Q: Which surface of the target, the ribosomal processing cysteine protease Prp from Candidatus Mycoplasma haemohominis, does this nanobody cover?

The target, possibly one domain of the protein: MIQIVARKDFLSVSGHAYAGTKGNDLVCAAVSVLVTGAAELWKNREEVFITKTVEKNKNLKKDANNEKNNLLREEKFTFLFRFRDSNLPLDLEYEYAFLRRYLRLVASQYPNNVSYSE

The starting binder: QVQLVETGGGLVQAGGSLRLSCAASGNTFSSYNMGWFRQAPGKQRELVAAITSKGTPFYADSVKGRFTISRDNTKGSVYLQMNSLKPEDTAVYYCAAARAGSNVQEFAYWGRGTQVTVSS

Modelled complex:
Amino acid sequence: MIQIVARKDFLSVSGHAYAGTKGNDLVCAAVSVLVTGAAELWKNREEVFITKTVEKNKNLKKDANNEKNNLLREEKFTFLFRFRDSNLPLDLEYEYAFLRRYLRLVASQYPNNVSYSE
Amino acid sequence: QVQLVETGGGLVQAGGSLRLSCAASGNTFSSYNMGWFRQAPGKQRELVAAITSKGTPFYADSVKGRFTISRDNTKGSVYLQMNSLKPEDTAVYYCAAARAGSNVQEFAYWGRGTQVTVSS
Repeated sequence: MIQIVARKDFLSVSGHAYAGTKGNDLVCAAVSVLVTGAAELWKNREEVFITKTVEKNKNLKKDANNEKNNLLREEKFTFLFRFRDSNLPLDLEYEYAFLRRYLRLVASQYPNNVSYSE
Repeated sequence: QVQLVETGGGLVQAGGSLRLSCAASGNTFSSYNMGWFRQAPGKQRELVAAITSKGTPFYADSVKGRFTISRDNTKGSVYLQMNSLKPEDTAVYYCAAARAGSNVQEFAYWGRGTQVTVSS
């Protein structure tokens, strides 16, 4: 499940990575292209601070050597686009509105995989 | 490559103020974006404030208007002035650093944290 929260002054995209999950890989790819494309587009903008955090579950027993260990348990990632002010320069505001439109489209097409809220 | 030590935490009554300091050791402090994160028990660590290597500040909505981040590149220090503190600001506060120049900041260097407790 990918969760998108879009506010005037931030965009948060969070989710869990699932290896080998069909259909979810395609949805993750669609969201990822939009998010990483925005990060590249805005990399030199002083109005935007972009972070990624990853939280890893300790999904393993304390066995010293577990070769059957499944490291494919969920890792929660969060991309955060923090805007400096809620009053964005006009070009950035249009780019952000465009991004939100496409994120909403992906969420509407895959409602079981992606949620979008404002 | 950079070591971070936080100071200034403590116990304060609601409505009070604290100033956190983070001393960075190592070279090239001016090349880092700096951040203050916090983590309350049972909650995810969250970005509270960040300041770019060029001095541009960013704030979470929950602290905007109450907290002020600043940096002193000469001293290699970053500060968080926390005013109008609320019990929900109670957390361990961490100083963190990310090398500037990346389009997505991954904070690779972390302090040990300092406890801030706001009593009602």

A: It covers several beta strands, nearby loops and part of a helix, using its CDR loops and some framework residues. Numbering runs sequentially along each chain, with no antibody scheme. Every structure and every effect on binding described here comes from computation, not experiment. Each step is compared with the template, the best design up to that point.

Q: What comes of changing Asn103 to Phe and Val104 to Tyr in CDR3?

A: Asn103 touches the target's Ala39 and Lys43 and hydrogen-bonds to Glu40, while Val104 lies against its Ile50, Thr51, Lys52 and Phe79. Predicted affinity is higher, and both changes enter the template. Phe103 packs on Ala39, Glu40 and Lys43, and Tyr104 on Ile50, Lys52 and Phe79. The rings probably bury more nonpolar surface, though their shares cannot be separated here.

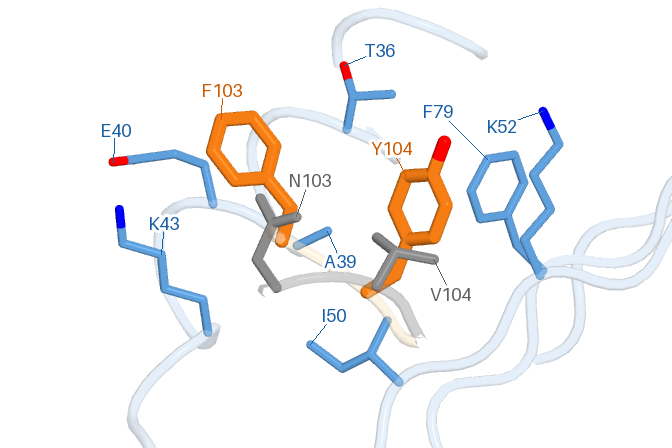
Asn103 to Phe and Val104 to Tyr near target Ala39, Glu40, Lys43, Ile50, Lys52 and Phe79, with old side chains gray, new ones orange and target residues blue. In every panel, a dashed line is a polar contact in that particular model; the discussion ignores those that don't recur across predictions.

Q: And Phe103 to Thr?

A: Phe103 rests on the target's Ala39, Glu40 and Lys43. The modelled interaction gets weaker, so Phe stays. Thr reaches the same residues and hydrogen-bonds to Glu40, which suggests that broad coverage is worth more here than that bond.

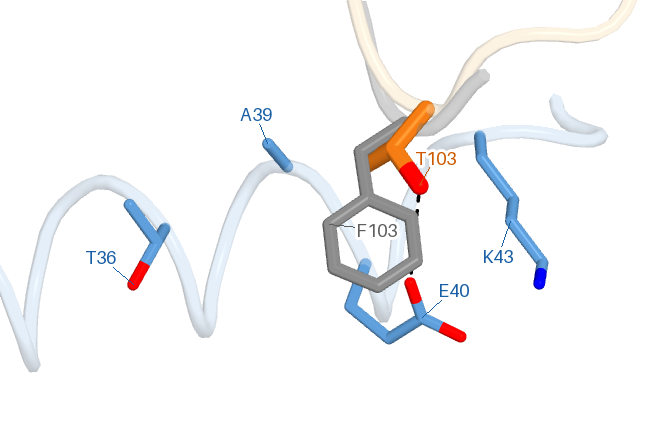
Phe103 to Thr beside target Ala39, Glu40 and Lys43.

Q: What about Pro57 to Phe in CDR2, with Gln105 to Met in CDR3?

A: Pro57 only grazes the target's Arg84. Gln105 packs on its Phe49 and pairs, backbone to backbone, with Ile50 and Lys52. The combination is predicted to be strongly deleterious and is dropped. No reliable binding arrangement emerges, so there are no contacts to show which change is responsible.

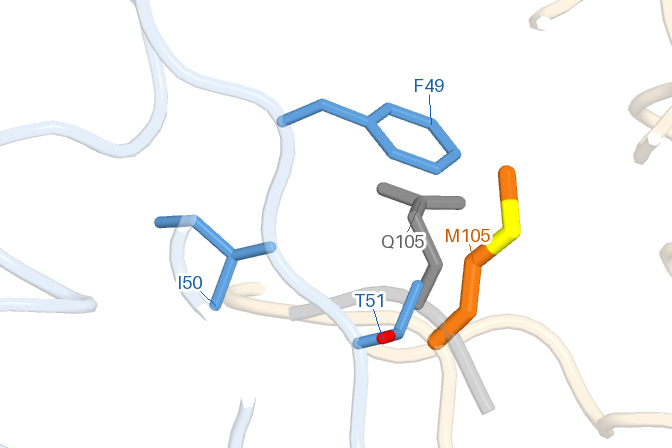
Gln105 to Met beside target Phe49, Ile50 and Thr51.

Q: How does Phe58 to Leu fare alongside Phe103 to Ile?

A: Phe58, in CDR2, nestles among the target's Glu47, Val48, Phe49, Arg82, Phe83 and Arg84, and Phe103 covers the helix around Ala39. Predicted affinity is far lower, and the template stands. The binder's placement becomes uncertain. Both replacements are hydrophobic, so the loss may lie in the size and flatness of one or both rings.

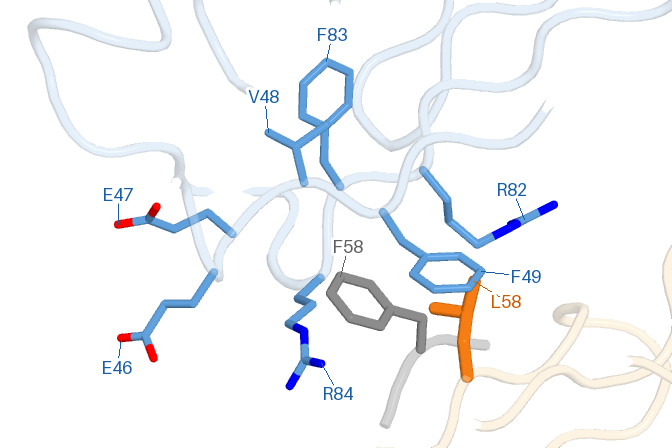
Phe58 to Leu among target Val48, Phe49, Arg82 and Arg84.

Q: Suppose Phe103 to Ile comes with Ala50 to Glu.

A: The binder's Ala50, in CDR2, touches the target's Phe49, while Phe103 lies on Ala39, Glu40 and Lys43. The modelled interaction gets much weaker, and neither change is kept. The complex has no dependable geometry. A charge pressed against Phe49 could be costly, but Ile103 may contribute too.

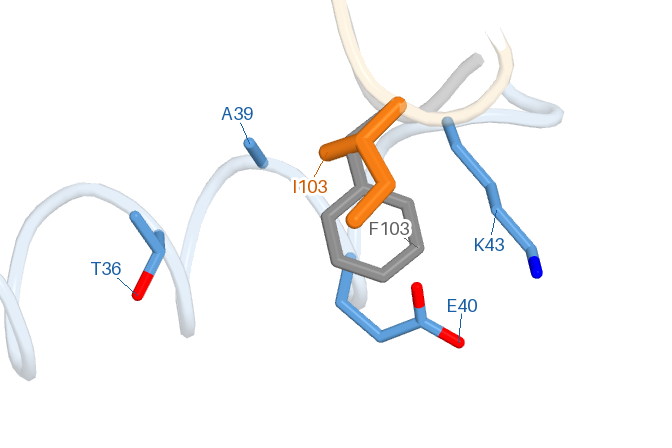
Phe103 to Ile near target Ala39, Glu40 and Lys43.

Q: What does Gln105 to Ala do by itself?

A: Gln105 contacts the target's Phe49, with its backbone bonded to Ile50 and Lys52. This change is predicted to be beneficial and joins the template. Ala keeps those contacts and adds a backbone hydrogen bond to the target's Thr51. A small side chain plausibly lets CDR3 settle against the strand.

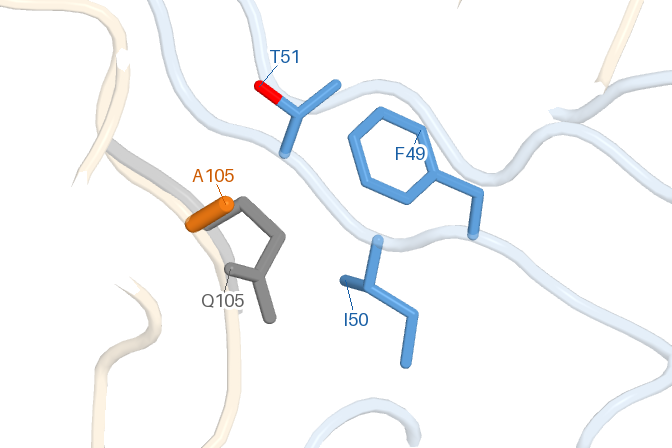
Gln105 to Ala next to target Phe49, Ile50 and Thr51.

Q: What happens with Thr56 to Ile and Phe103 back to Asn?

A: Thr56, in CDR2, just brushes the target's Arg84, and Phe103 covers Ala39, Glu40 and Lys43. Predicted affinity is lower, so the template is unchanged. Ile56 packs on the target's Glu46 and Arg84. Asn103 now hydrogen-bonds to the backbone of Lys43, Arg45, Val48 and Ile50, and the binder's Trp110 leaves the target's Thr53. As with Thr103, polar bonds seem a poor substitute for the ring, though Ile56 complicates the comparison.

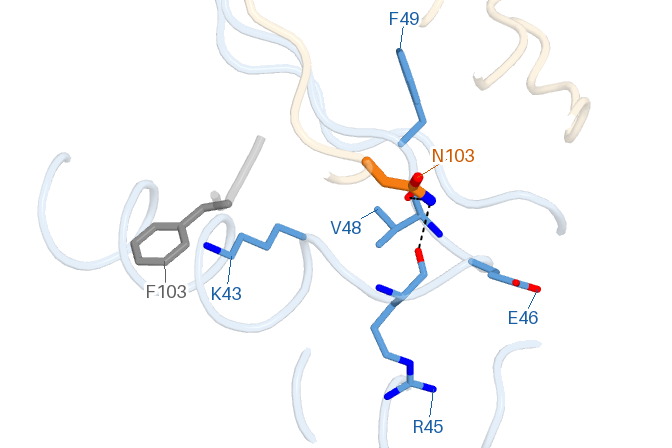
Phe103 to Asn near target Lys43, Arg45 and Val48, with the old binder laid onto the new pose.

Q: And Phe58 to Leu with Phe103 to Tyr?

A: Phe58 sits against the target's Glu47, Val48, Phe49, Arg82 and Arg84, and Phe103 against the helix. The pair is predicted to be highly deleterious and is set aside. The model finds no convincing fit. Leu58 is common to this step and an earlier loss, which casts suspicion on it without clearing Tyr103.

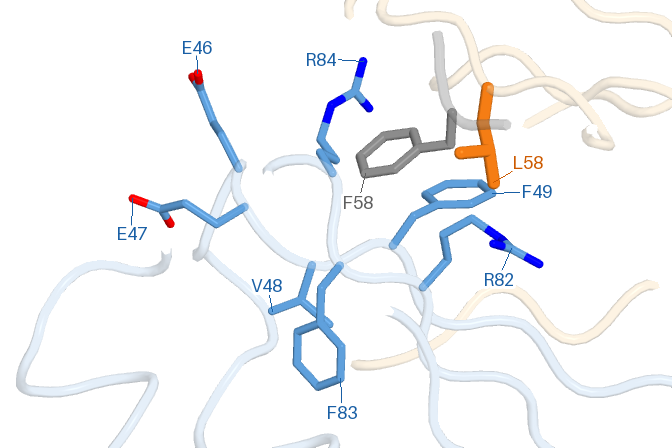
Phe58 to Leu with target Val48, Phe49, Arg82 and Arg84 around it.

Q: Does Arg99 to Pro in CDR3 matter?

A: Arg99 has no lasting contact with the target. The modelled interaction gets weaker, and Arg remains. Pro makes no steady contact either, but the binder's Ala105 loses its bond to the target's Thr51. Proline restricts the backbone, so it may alter the loop's shape.

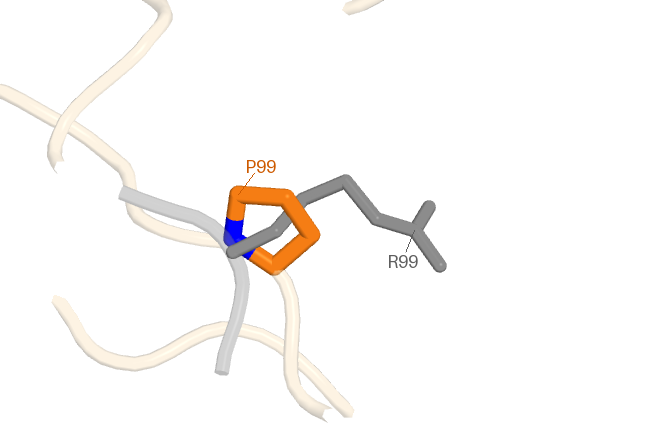
Arg99 to Pro, with no target residue close enough to be drawn.

Q: What about Thr52 to Trp together with Phe103 to Met?

A: Thr52, in CDR2, leans on the target's Phe49, and Phe103 on Ala39, Glu40 and Lys43. Predicted affinity is much lower, and both changes are discarded. No trustworthy complex is obtained. Trp might crowd Phe49, or flexible Met might cover the helix less well.

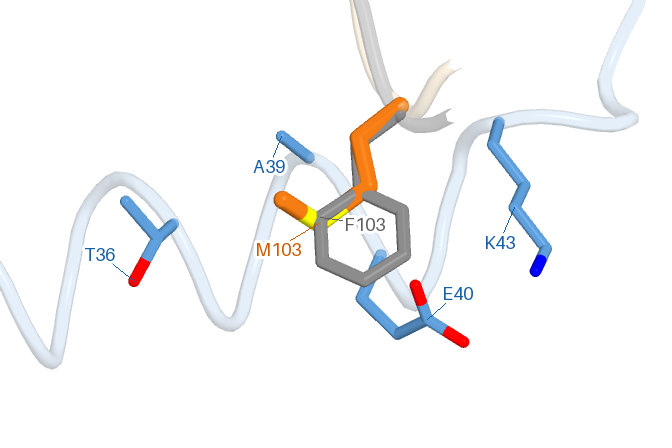
Phe103 to Met alongside target Ala39, Glu40 and Lys43.

Q: How do Thr56 to Tyr and Ala105 to Glu turn out?

A: Thr56 makes glancing contact with the target's Arg84. Ala105 touches its Phe49 and bonds through the backbone to Ile50, Thr51 and Lys52. Together the changes are predicted to be strongly deleterious, so the template holds. Tyr56 reaches the target's Glu46. Glu105 keeps the strand pairing but loses the Thr51 bond, while the binder's Phe103 slips off Lys43 and its Trp110 off Thr53. This fits a preference for a small residue at 105, although Tyr56 could share the blame.

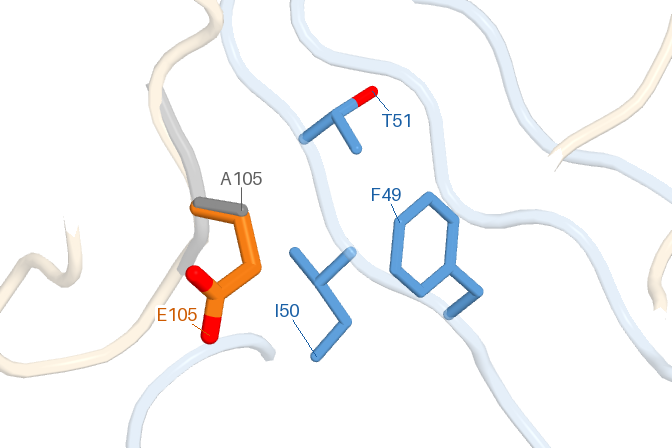
Ala105 to Glu by target Phe49, Ile50 and Thr51.

Q: And Phe58 to His with its neighbour Tyr59 to Leu?

A: Phe58 packs on the target's Glu47, Val48, Phe49, Arg82 and Arg84, whereas Tyr59 hardly meets Arg82. Predicted affinity is lower, and neither is adopted. His58 hydrogen-bonds to the backbone of the target's Glu46 but no longer packs on Glu47 or Arg82, and Leu59 remains peripheral. CDR2 gains further contacts with Glu46, while the framework loses some with Thr53, Lys76 and Leu80. The smaller ring may fill this site less well.

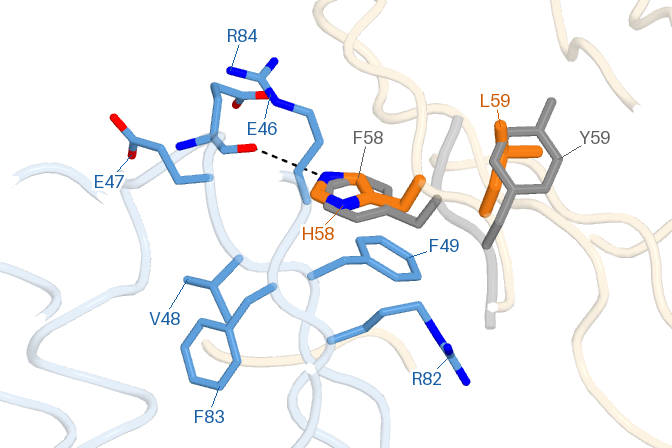
Phe58 to His and Tyr59 to Leu near target Glu46, Phe49, Arg82 and Arg84.

Q: What follows from Asn33 to Gly in CDR1, with Phe58 to Tyr?

A: Both old residues touch the target's Phe49, and Phe58 also meets Glu47, Val48, Arg82 and Arg84. The modelled interaction gets far weaker, leaving the template as it is. Gly33 makes no steady contact, Tyr58 retains only Phe49, and the binder's Thr52 loses its hold on that ring. Removing the side chain at 33 may unsettle the packing around Phe49, but this step cannot separate the changes.

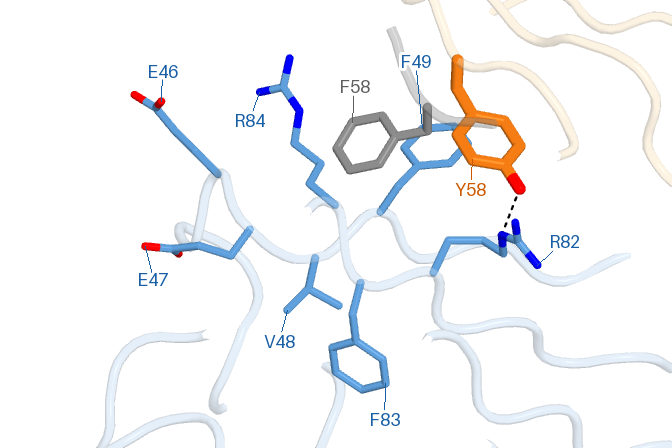
Phe58 to Tyr near target Val48, Phe49, Arg82 and Arg84.

Q: What if Phe58 to Tyr is paired with Thr56 to Ile?

A: Phe58 occupies its site between the target's Phe49, Arg82 and Arg84, and Thr56 skims Arg84. Predicted affinity is higher, and both changes pass into the template. Tyr58 packs on the target's Glu46, Val48, Phe49, Arg82 and Arg84 and hydrogen-bonds to the Glu46 backbone. Ile56 also packs on Glu46. These gains apparently outweigh losing the binder's Leu47 contact with Phe49 and its Ala105 bond to Thr51. Each change appeared earlier in a losing pair, which points toward Asn103 and Gly33 as the liabilities there.

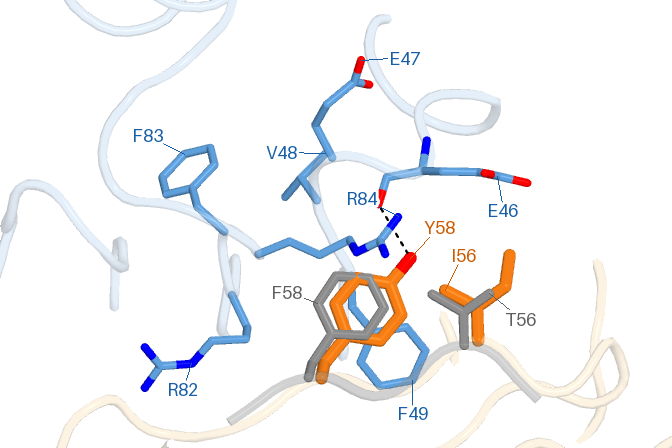
Phe58 to Tyr and Thr56 to Ile near target Glu46, Phe49, Arg82 and Arg84.

Q: What about Phe103 to Ile with Phe107 to Gly, both in CDR3?

A: Phe103 covers the target's Ala39, Glu40 and Lys43. Phe107 spans its Phe49, Thr51 and Thr53 and pairs with the Lys52 backbone. This step is predicted to be severely deleterious and is not kept. The binding mode is left unresolved. Gly removes a ring and probably loosens the paired backbone, while Ile103 again accompanies a large loss.

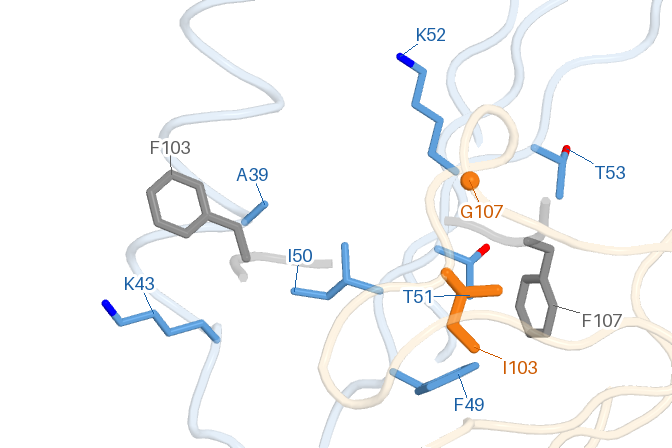
Phe103 to Ile and Phe107 to Gly near target Ala39, Lys43, Phe49 and Thr53, with the variant laid onto the earlier design's pose.

Q: And Tyr58 to Thr?

A: Tyr58 bonds to the target's Glu46 backbone and packs on Glu46, Val48, Phe49, Arg82 and Arg84. The modelled interaction gets much weaker, so Tyr stays. No credible arrangement is found. Thr has a hydroxyl too, but presumably lacks the reach and surface of the ring.

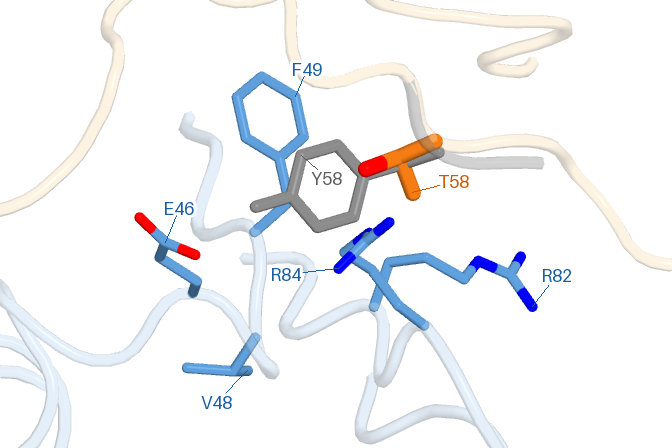
Tyr58 to Thr amid target Glu46, Val48, Phe49, Arg82 and Arg84.

Q: Which design comes out best overall?

A: The one carrying Ile56, Tyr58, Phe103, Tyr104 and Ala105. Its predicted affinity is far higher than the starting binder's, and its interface is modelled with confidence.

Its sequence: QVQLVETGGGLVQAGGSLRLSCAASGNTFSSYNMGWFRQAPGKQRELVAAITSKGIPYYADSVKGRFTISRDNTKGSVYLQMNSLKPEDTAVYYCAAARAGSFYAEFAYWGRGTQVTVSS

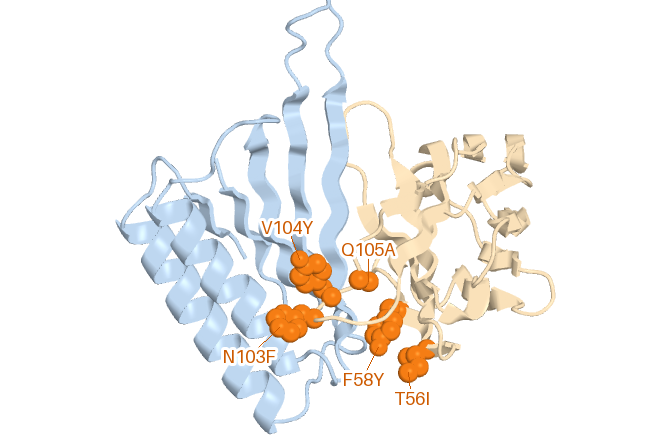
The whole final complex, with the target pale blue, the binder pale orange and side chains that differ from the start as orange spheres.

Q: What does this target want from a binder?

A: The predictions favor backbone pairing along the target's Ile50 to Lys52, flanked by aromatic rings. The clearest preferences, each backed by a single change, are a large ring at binder position 58 between the target's Phe49 and arginines, Phe at 103 over the helix, and small Ala at 105. Tyr104 against the target's Phe79 and Ile56 against its Glu46 belong to favorable pairs, without individual proof.

The predictions also favor retaining the binder's Asn33, Ala50, Thr52 and Phe107 around the target's Phe49, though these were changed only in combinations. They argue against shrinking the rings, trading their packing for hydrogen bonds, placing long side chains at 105, or putting proline at 99.